Researcher: The target is an HTH arsR-type domain-containing protein: MLQKLFTSKTRVKLLTLFMMNPKREMYVREIARNTEENLNTIRRELANLEGIGLLKSERRGNLKYYVDR
The starting nanobody, numbered sequentially along its chain, is: QVQLVESGGGLVRTGGSLRLSCAASGSGSSILITKWYRQAPGLQREWIATIIEGDPPVYASSVEGRFTGSRENEETVYLYLNNLEPEDTAVYYCEVEFENDEESYWGQGTQVTVSS

The two are predicted to dock like this:
């Protein structure tokens, strides 16, 4: 219970999304649509999850996508 | 036109410290995410830190405890390099993403050289 209080709503949504879609490459705006979260909020949390090693990102042109590591 | 400039590199002895700066101009928007990378000659570019507006920084294990990132203001991010070792010798780059802009912007790099 207490750990749920310290985990952001956005983080839970992102972890669920990637867990339900293993190895799927998703663009940032696609992730924002599927989680119904603000774009900058999603970008901050994606950067967190990449930094701790759960996701990785690449660019294709000017668009960034994320995939589980 | 957005410009990013890294600065603060130099020559220091083992055990020394430097403060790197990543300064943006021309964006009209606040820095949201800054990633720091380094690249030594002949090696792959290595991610070392991510500085996130509103969140604690995240570090690679190779630098955790020695390097500290902080967002100074909307246009400037610092990376403090402490207890430097010869293996830290590299060109250091920042990659910046701004609020409401999905593009990344890169600086030219700043050289850090650590002598024994």
């Amino acid at each position: 219970m207490l750990q749920k209080l310290f985990t952001s709503k956005t983080r839970v949504k992102l972890l669920t999304l990637f867990m339900m879609n293993p190895k799927r490459e998703m663009y940032v705006r696609e992730i924002a649509r599927n989680t119904e979260e603000n774009l900058n909020t999603i970008r901050r949390e994606l950067a967190n999850l990449e930094g701790i090693g759960l996701l990785k990102s690449e660019r294709r042109g000017n668009l960034k996508y994320y995939v589980d590591r | 036109q957005v410009q990013l400039v890294e600065s603060g590199g130099g020559l220091v002895r083992t055990g020394g410290s430097l403060r790197l700066s990543c300064a943006a101009s021309g964006s009209g928007s606040s820095i949201l995410i800054t990633k720091w990378y380094r690249q030594a000659p002949g090696l792959q570019r290595e991610w070392i830190a991510t500085i996130i507006e509103g969140d604690p920084p995240v570090y690679a294990s190779s630098v955790e405890g020695r390097f500290t990132g902080s967002r100074e203001n909307e246009e400037t991010v610092y990376l403090y390099l402490n207890n430097l070792e010869p293996e830290d010798t590299a060109v250091y780059y920042c990659e910046v993403e701004f609020e409401n802009d999905e593009e990344s912007y890169w600086g030219q790099g700043t050289q850090v050289t650590v002598s024994s």

Modeller: All structures and effects discussed here come from prediction, not measurement, and real binding may differ.

Researcher: What happens on mutating the binder's serine 104 to threonine? This CDR3 residue hydrogen-bonds to the target's Arg59.

Modeller: The modelled interaction gets weaker. Thr104 trades that bond for a backbone one to target Asn62, and the binder's Glu97 and Glu102 also lose their links to Arg59. Even an extra methyl group seems to shift the loop.

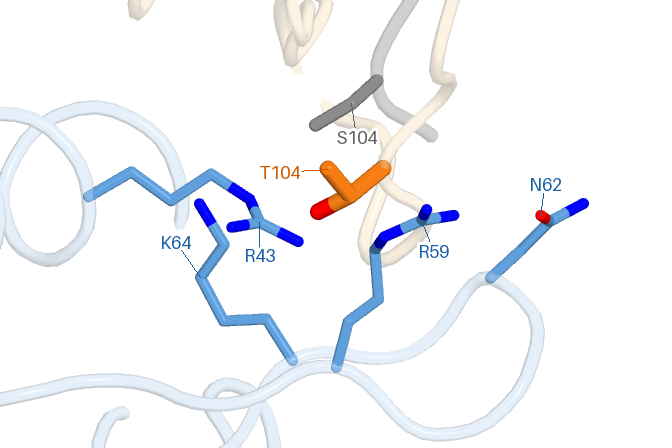
Serine 104 to threonine with target Arg43, Arg59, Asn62 and Lys64; close-ups show the old side chain gray, the new one orange and target residues blue. Each close-up shows one of several predicted models, with close polar atoms joined by dashes; a bond that most other predictions lack is treated as absent in the text.

Researcher: And serine 104 to phenylalanine, putting a ring where the hydroxyl meets target Arg59?

Modeller: That makes the modelled interaction much weaker, so the starting design remains the incumbent. The ring lies against target Arg59 and Gly61 through Lys64, but the binder's Glu97 and Glu102 again let go of Arg59. The added packing apparently cannot replace that polar network.

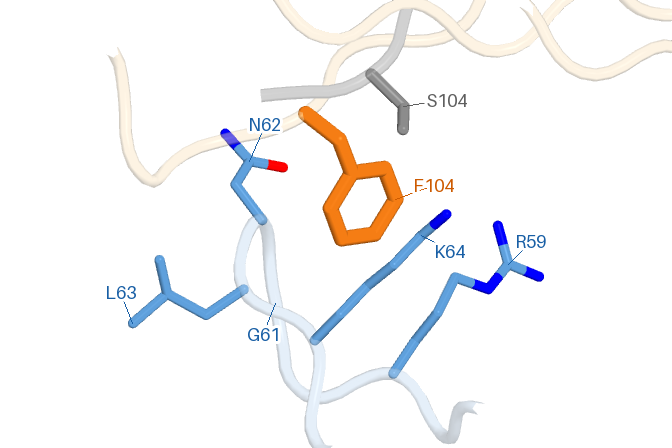
Serine 104 to phenylalanine with target Arg59, Gly61, Asn62, Leu63 and Lys64.

Researcher: In CDR2, the binder's Glu53 only grazes target Arg44. What about glutamate 53 to tyrosine?

Modeller: The modelled interaction is essentially unchanged, and the mutation is not kept. Tyrosine is just as marginal a neighbour of Arg44, so its ring appears to add little.

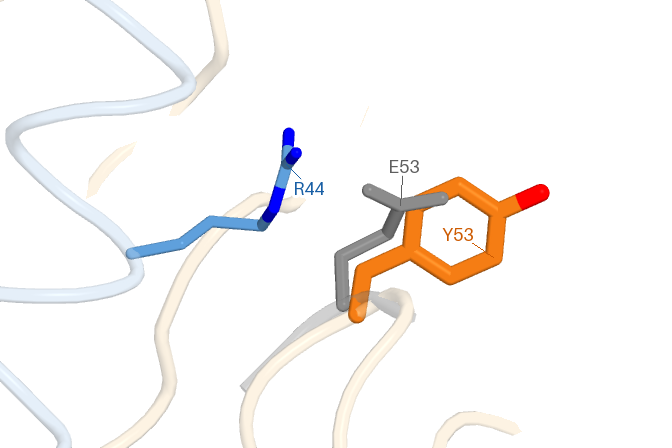
Glutamate 53 to tyrosine with target Arg44.

Researcher: Next is phenylalanine 98 to isoleucine in CDR3. The original contacts the target through a backbone hydrogen bond to Arg43.

Modeller: This design has a far weaker modelled interaction. Ile98 has no lasting contact with the target, and the binder's Glu97 and Glu102 lose their bonds to target Arg59. The phenylalanine may help hold CDR3 in shape.

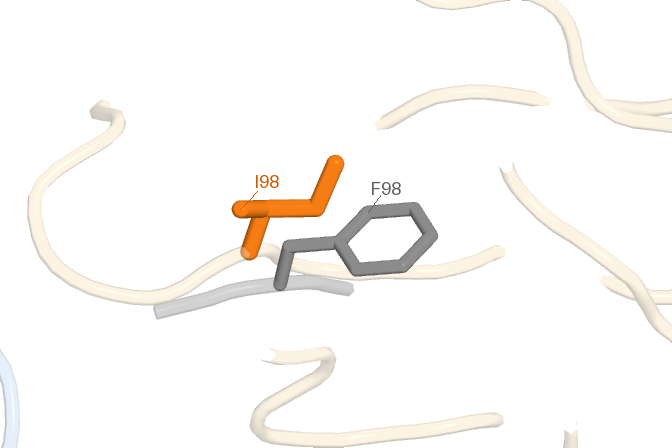
Phenylalanine 98 to isoleucine, with no target residue near enough to draw.

Researcher: How does glutamate 103 to aspartate fare? That CDR3 residue just brushes target Arg59 and Asn62.

Modeller: There is no real change in the modelled interaction, and the incumbent stays. Aspartate makes the same faint contacts, suggesting that reach matters little here.

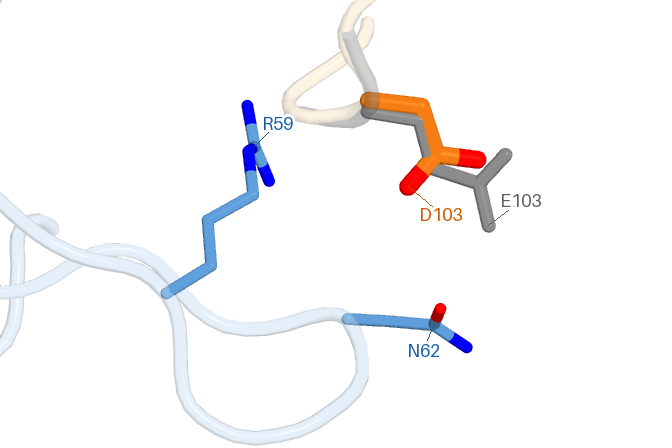
Glutamate 103 to aspartate with target Arg59 and Asn62.

Researcher: The binder's Leu32, in CDR1, rests against Asn40, Arg43 and Arg44 on a target helix. What does leucine 32 to lysine do?

Modeller: It greatly weakens the modelled interaction. The binder has no reliable predicted placement, so I can't describe new contacts. A positive charge beside those arginines is probably repelled, whereas leucine can lie along the nonpolar parts of their side chains.

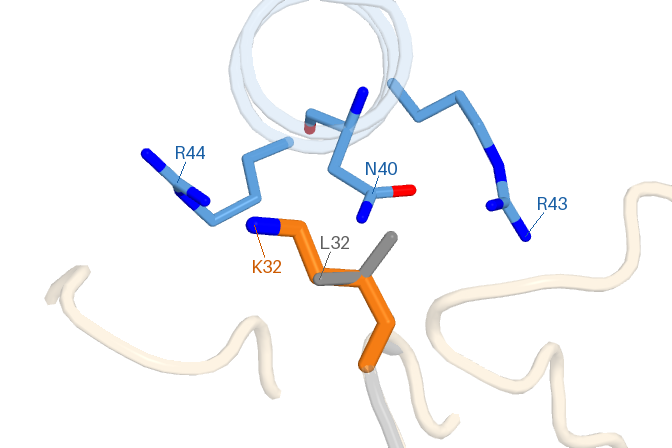
Leucine 32 to lysine, overlaid on the earlier design's pose, with target Asn40, Arg43 and Arg44.

Researcher: What about phenylalanine 98 to glutamate, placing an acid where the binder's backbone bonds to target Arg43?

Modeller: Here the modelled interaction becomes much weaker. The backbone bond survives, so the contacts don't explain the loss. Together with isoleucine, this suggests the ring has a structural role within the binder.

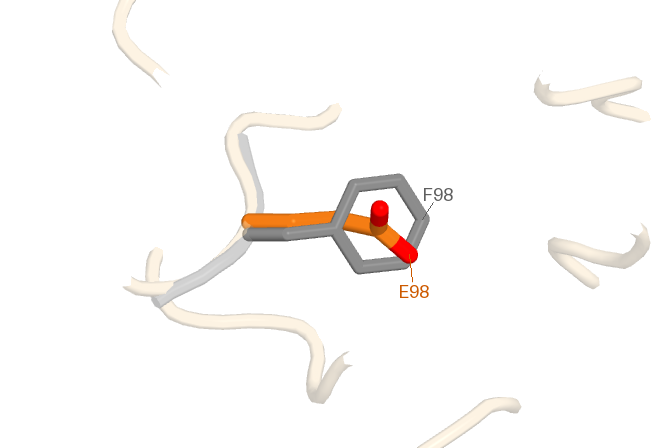
Phenylalanine 98 to glutamate, with no target residue in drawing range.

Researcher: Glu97 in CDR3 forms salt bridges with target Arg43, Arg59 and Lys64. Suppose we mutate glutamate 97 to alanine?

Modeller: The modelled interaction weakens sharply. Alanine hardly reaches Arg43, and the binder's Leu32 and Phe98 lose their contacts with it too. New salt bridges elsewhere, such as binder Glu95 to target Lys64, do not compensate. Glu97 likely anchors this cluster of positive charges.

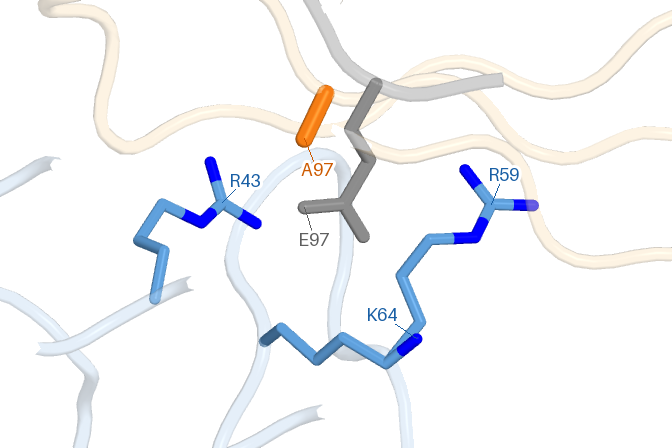
Glutamate 97 to alanine with target Arg43, Arg59 and Lys64.

Researcher: And glutamate 53 to glutamine, at the CDR2 position that skims target Arg44?

Modeller: The modelled interaction gets stronger, making this design the incumbent. Glutamine still only skims Arg44, so the contacts offer no explanation. Removing the charge is unlikely to be the whole reason, since tyrosine does that without a gain.

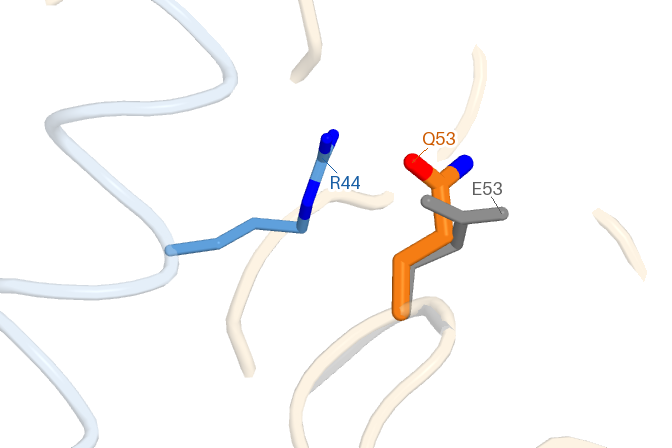
Glutamate 53 to glutamine with target Arg44.

Researcher: With Gln53 carried forward, what comes of isoleucine 33 to phenylalanine? This CDR1 residue sits against target Arg43 and Ala47.

Modeller: A much weaker modelled interaction results. Phenylalanine keeps the contact with Ala47 but loses Arg43. The larger, flat ring probably fits this part of the helix less well than a compact, branched side chain.

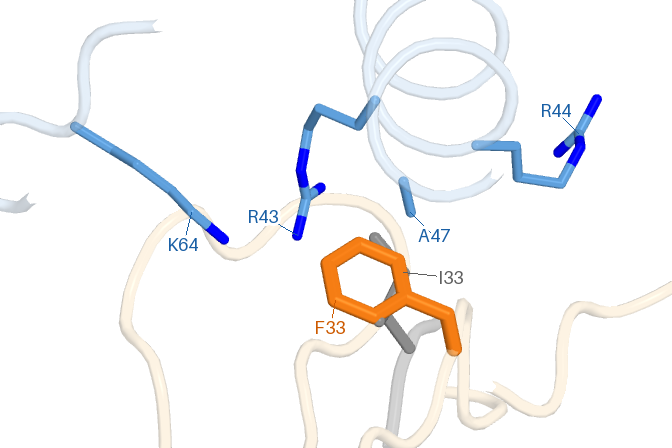
Isoleucine 33 to phenylalanine with target Arg43, Arg44, Ala47 and Lys64.

Researcher: Glu102 in CDR3 lies along target Arg29, forms a salt bridge with it, and has a backbone hydrogen bond to target Arg59. What about glutamate 102 to aspartate?

Modeller: Relative to the incumbent, the modelled interaction is weaker. The bond to Arg59 remains, but both the packing and the salt bridge with Arg29 disappear. Aspartate has the same charge but is one carbon shorter, and presumably cannot reach.

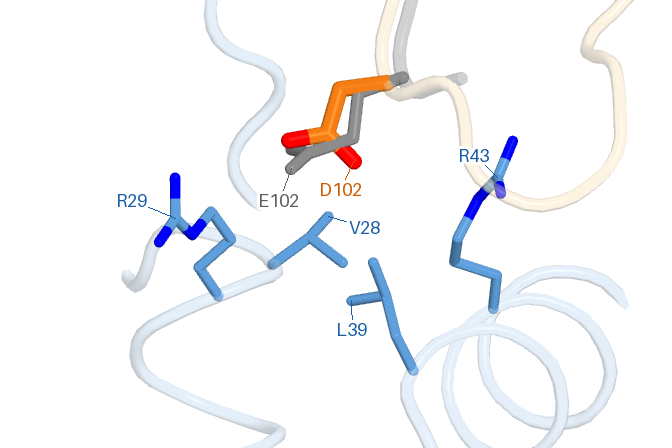
Glutamate 102 to aspartate with target Val28, Arg29, Leu39 and Arg43.

Researcher: What if we mutate serine 104 to leucine, replacing the hydrogen-bond partner of target Arg59 with an aliphatic group?

Modeller: The modelled interaction is far weaker. Leucine nestles against target Arg59, Leu63 and Lys64, and its backbone bonds to Asn62. However, the serine's hydrogen bond is gone, and binder Ile33 and Val58 come away from target Arg43 and Ile52, respectively. Accommodating the bulk may displace the binder.

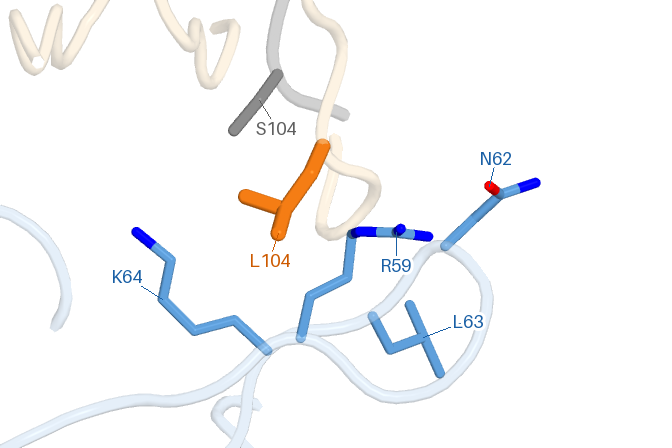
Serine 104 to leucine with target Arg59, Asn62, Leu63 and Lys64.

Researcher: And glutamate 103 to alanine, removing the binder's acid on the fringe of target Arg59 and Asn62?

Modeller: The modelled interaction holds about level, so the incumbent keeps Glu103. Alanine retains only a faint contact with Arg59. Neither length nor charge seems important at this position.

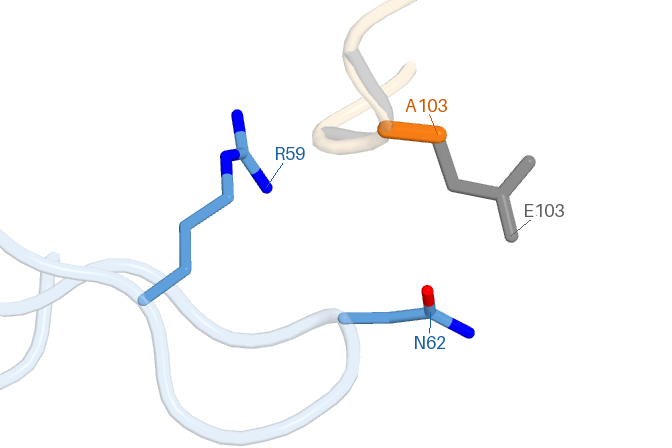
Glutamate 103 to alanine with target Arg59 and Asn62.

Researcher: How about leucine 32 to arginine, where the binder leans on target Asn40, Arg43 and Arg44?

Modeller: This weakens the modelled interaction severely. As with lysine, the prediction settles on no trustworthy arrangement. The likely cause is again a long, positive side chain facing the target's arginines.

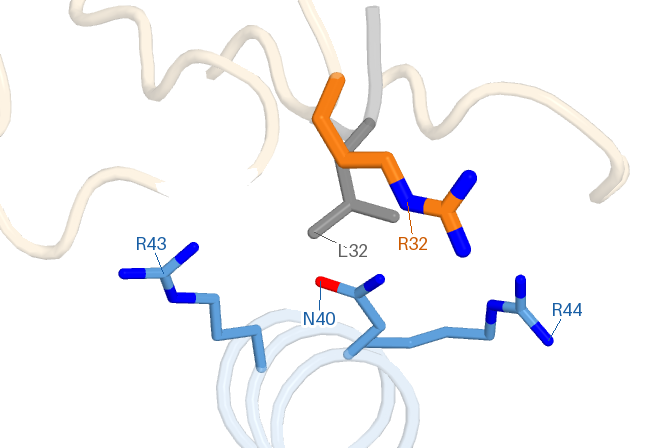
Leucine 32 to arginine, overlaid on the earlier design's pose, with target Asn40, Arg43 and Arg44.

Researcher: What does serine 104 to aspartate do, swapping the hydroxyl that bonds to target Arg59 for a negative charge?

Modeller: It leaves the modelled interaction much weaker. Asp104 forms salt bridges with target Arg43 and Lys64 and a backbone bond with Asn62, but binder Glu97 loses its bridge to Arg59. Every replacement tried here gives up the serine's hydrogen bond and rearranges other contacts, so its small size and hydroxyl placement probably both matter.

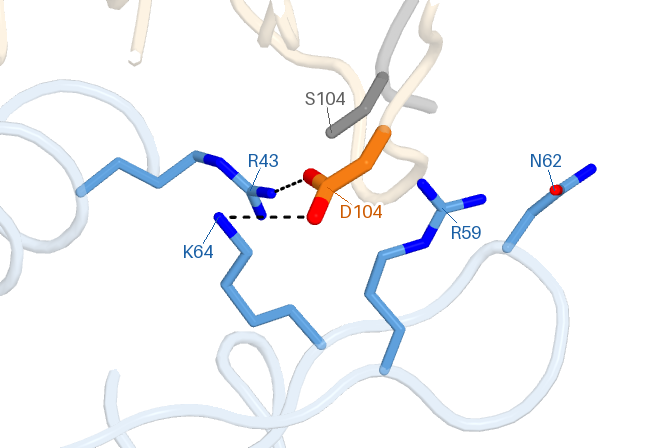
Serine 104 to aspartate with target Arg43, Arg59, Asn62 and Lys64.

Researcher: In CDR2, Asp55 hydrogen-bonds to target Asn48 and sits near target Glu45. What about aspartate 55 to tyrosine?

Modeller: With this mutation the modelled interaction grows stronger, and the design becomes the incumbent. Tyrosine packs against target Thr7, Arg44, Glu45 and Asn48, and hydrogen-bonds to Glu45. It plausibly helps both by removing repulsion between like charges and by covering more of the helical surface.

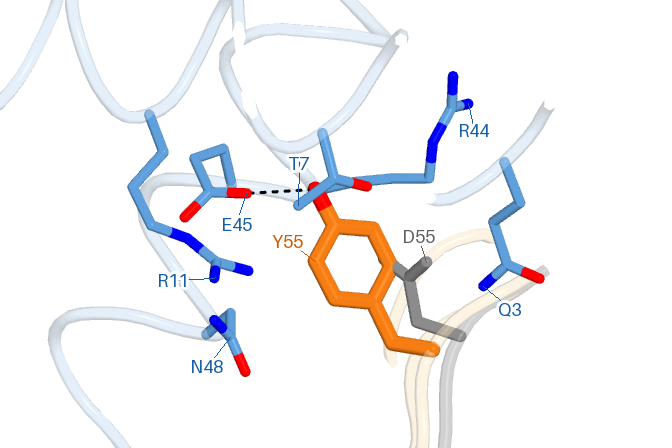
Aspartate 55 to tyrosine with target Gln3, Thr7, Arg11, Arg44, Glu45 and Asn48.

Researcher: Which design is best overall?

Modeller: The one combining glutamate 53 to glutamine with aspartate 55 to tyrosine. Its modelled interaction is much stronger than the starting design's, and the interface is predicted with confidence. Its sequence is: QVQLVESGGGLVRTGGSLRLSCAASGSGSSILITKWYRQAPGLQREWIATIIQGYPPVYASSVEGRFTGSRENEETVYLYLNNLEPEDTAVYYCEVEFENDEESYWGQGTQVTVSS

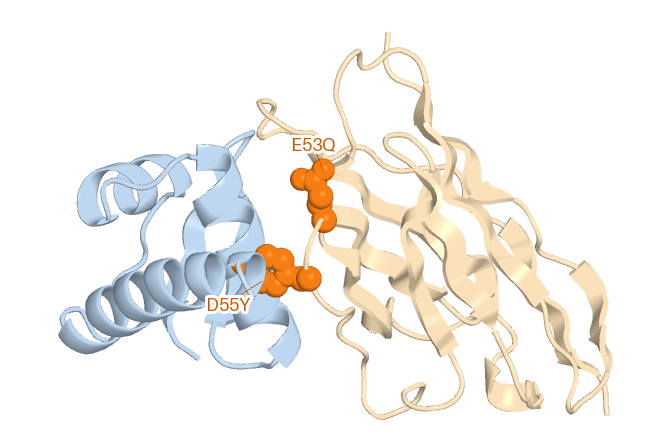
The final complex, with the target pale blue, the binder pale orange and the side chains that differ from the start as orange spheres.

Researcher: So what does this target want from a binder?

Modeller: Against the target's helix around Arg43 and Ala47, the predictions favor aliphatic side chains, the binder's Leu32 and Ile33. In CDR3 they favor Glu97 for the target's Arg43, Arg59 and Lys64, the full reach of Glu102 for target Arg29, a small Ser104 bonding to Arg59, and Phe98, probably for loop shape. In CDR2 they favor Tyr55, a neutral ring that can bond to target Glu45, and Gln53, for unclear reasons.

Other binder contacts persist but are untested by mutation, including Lys35 with target Glu50, Asn100 with target Asn40, and the packing of Trp47, Ile52 and Val58 along the same helix. Binder position 103 appears tolerant. The predictions argue against positive charge at binder position 32, a bulky ring at 33, an acid at 55, and larger side chains at 104, even when they bring new contacts of their own.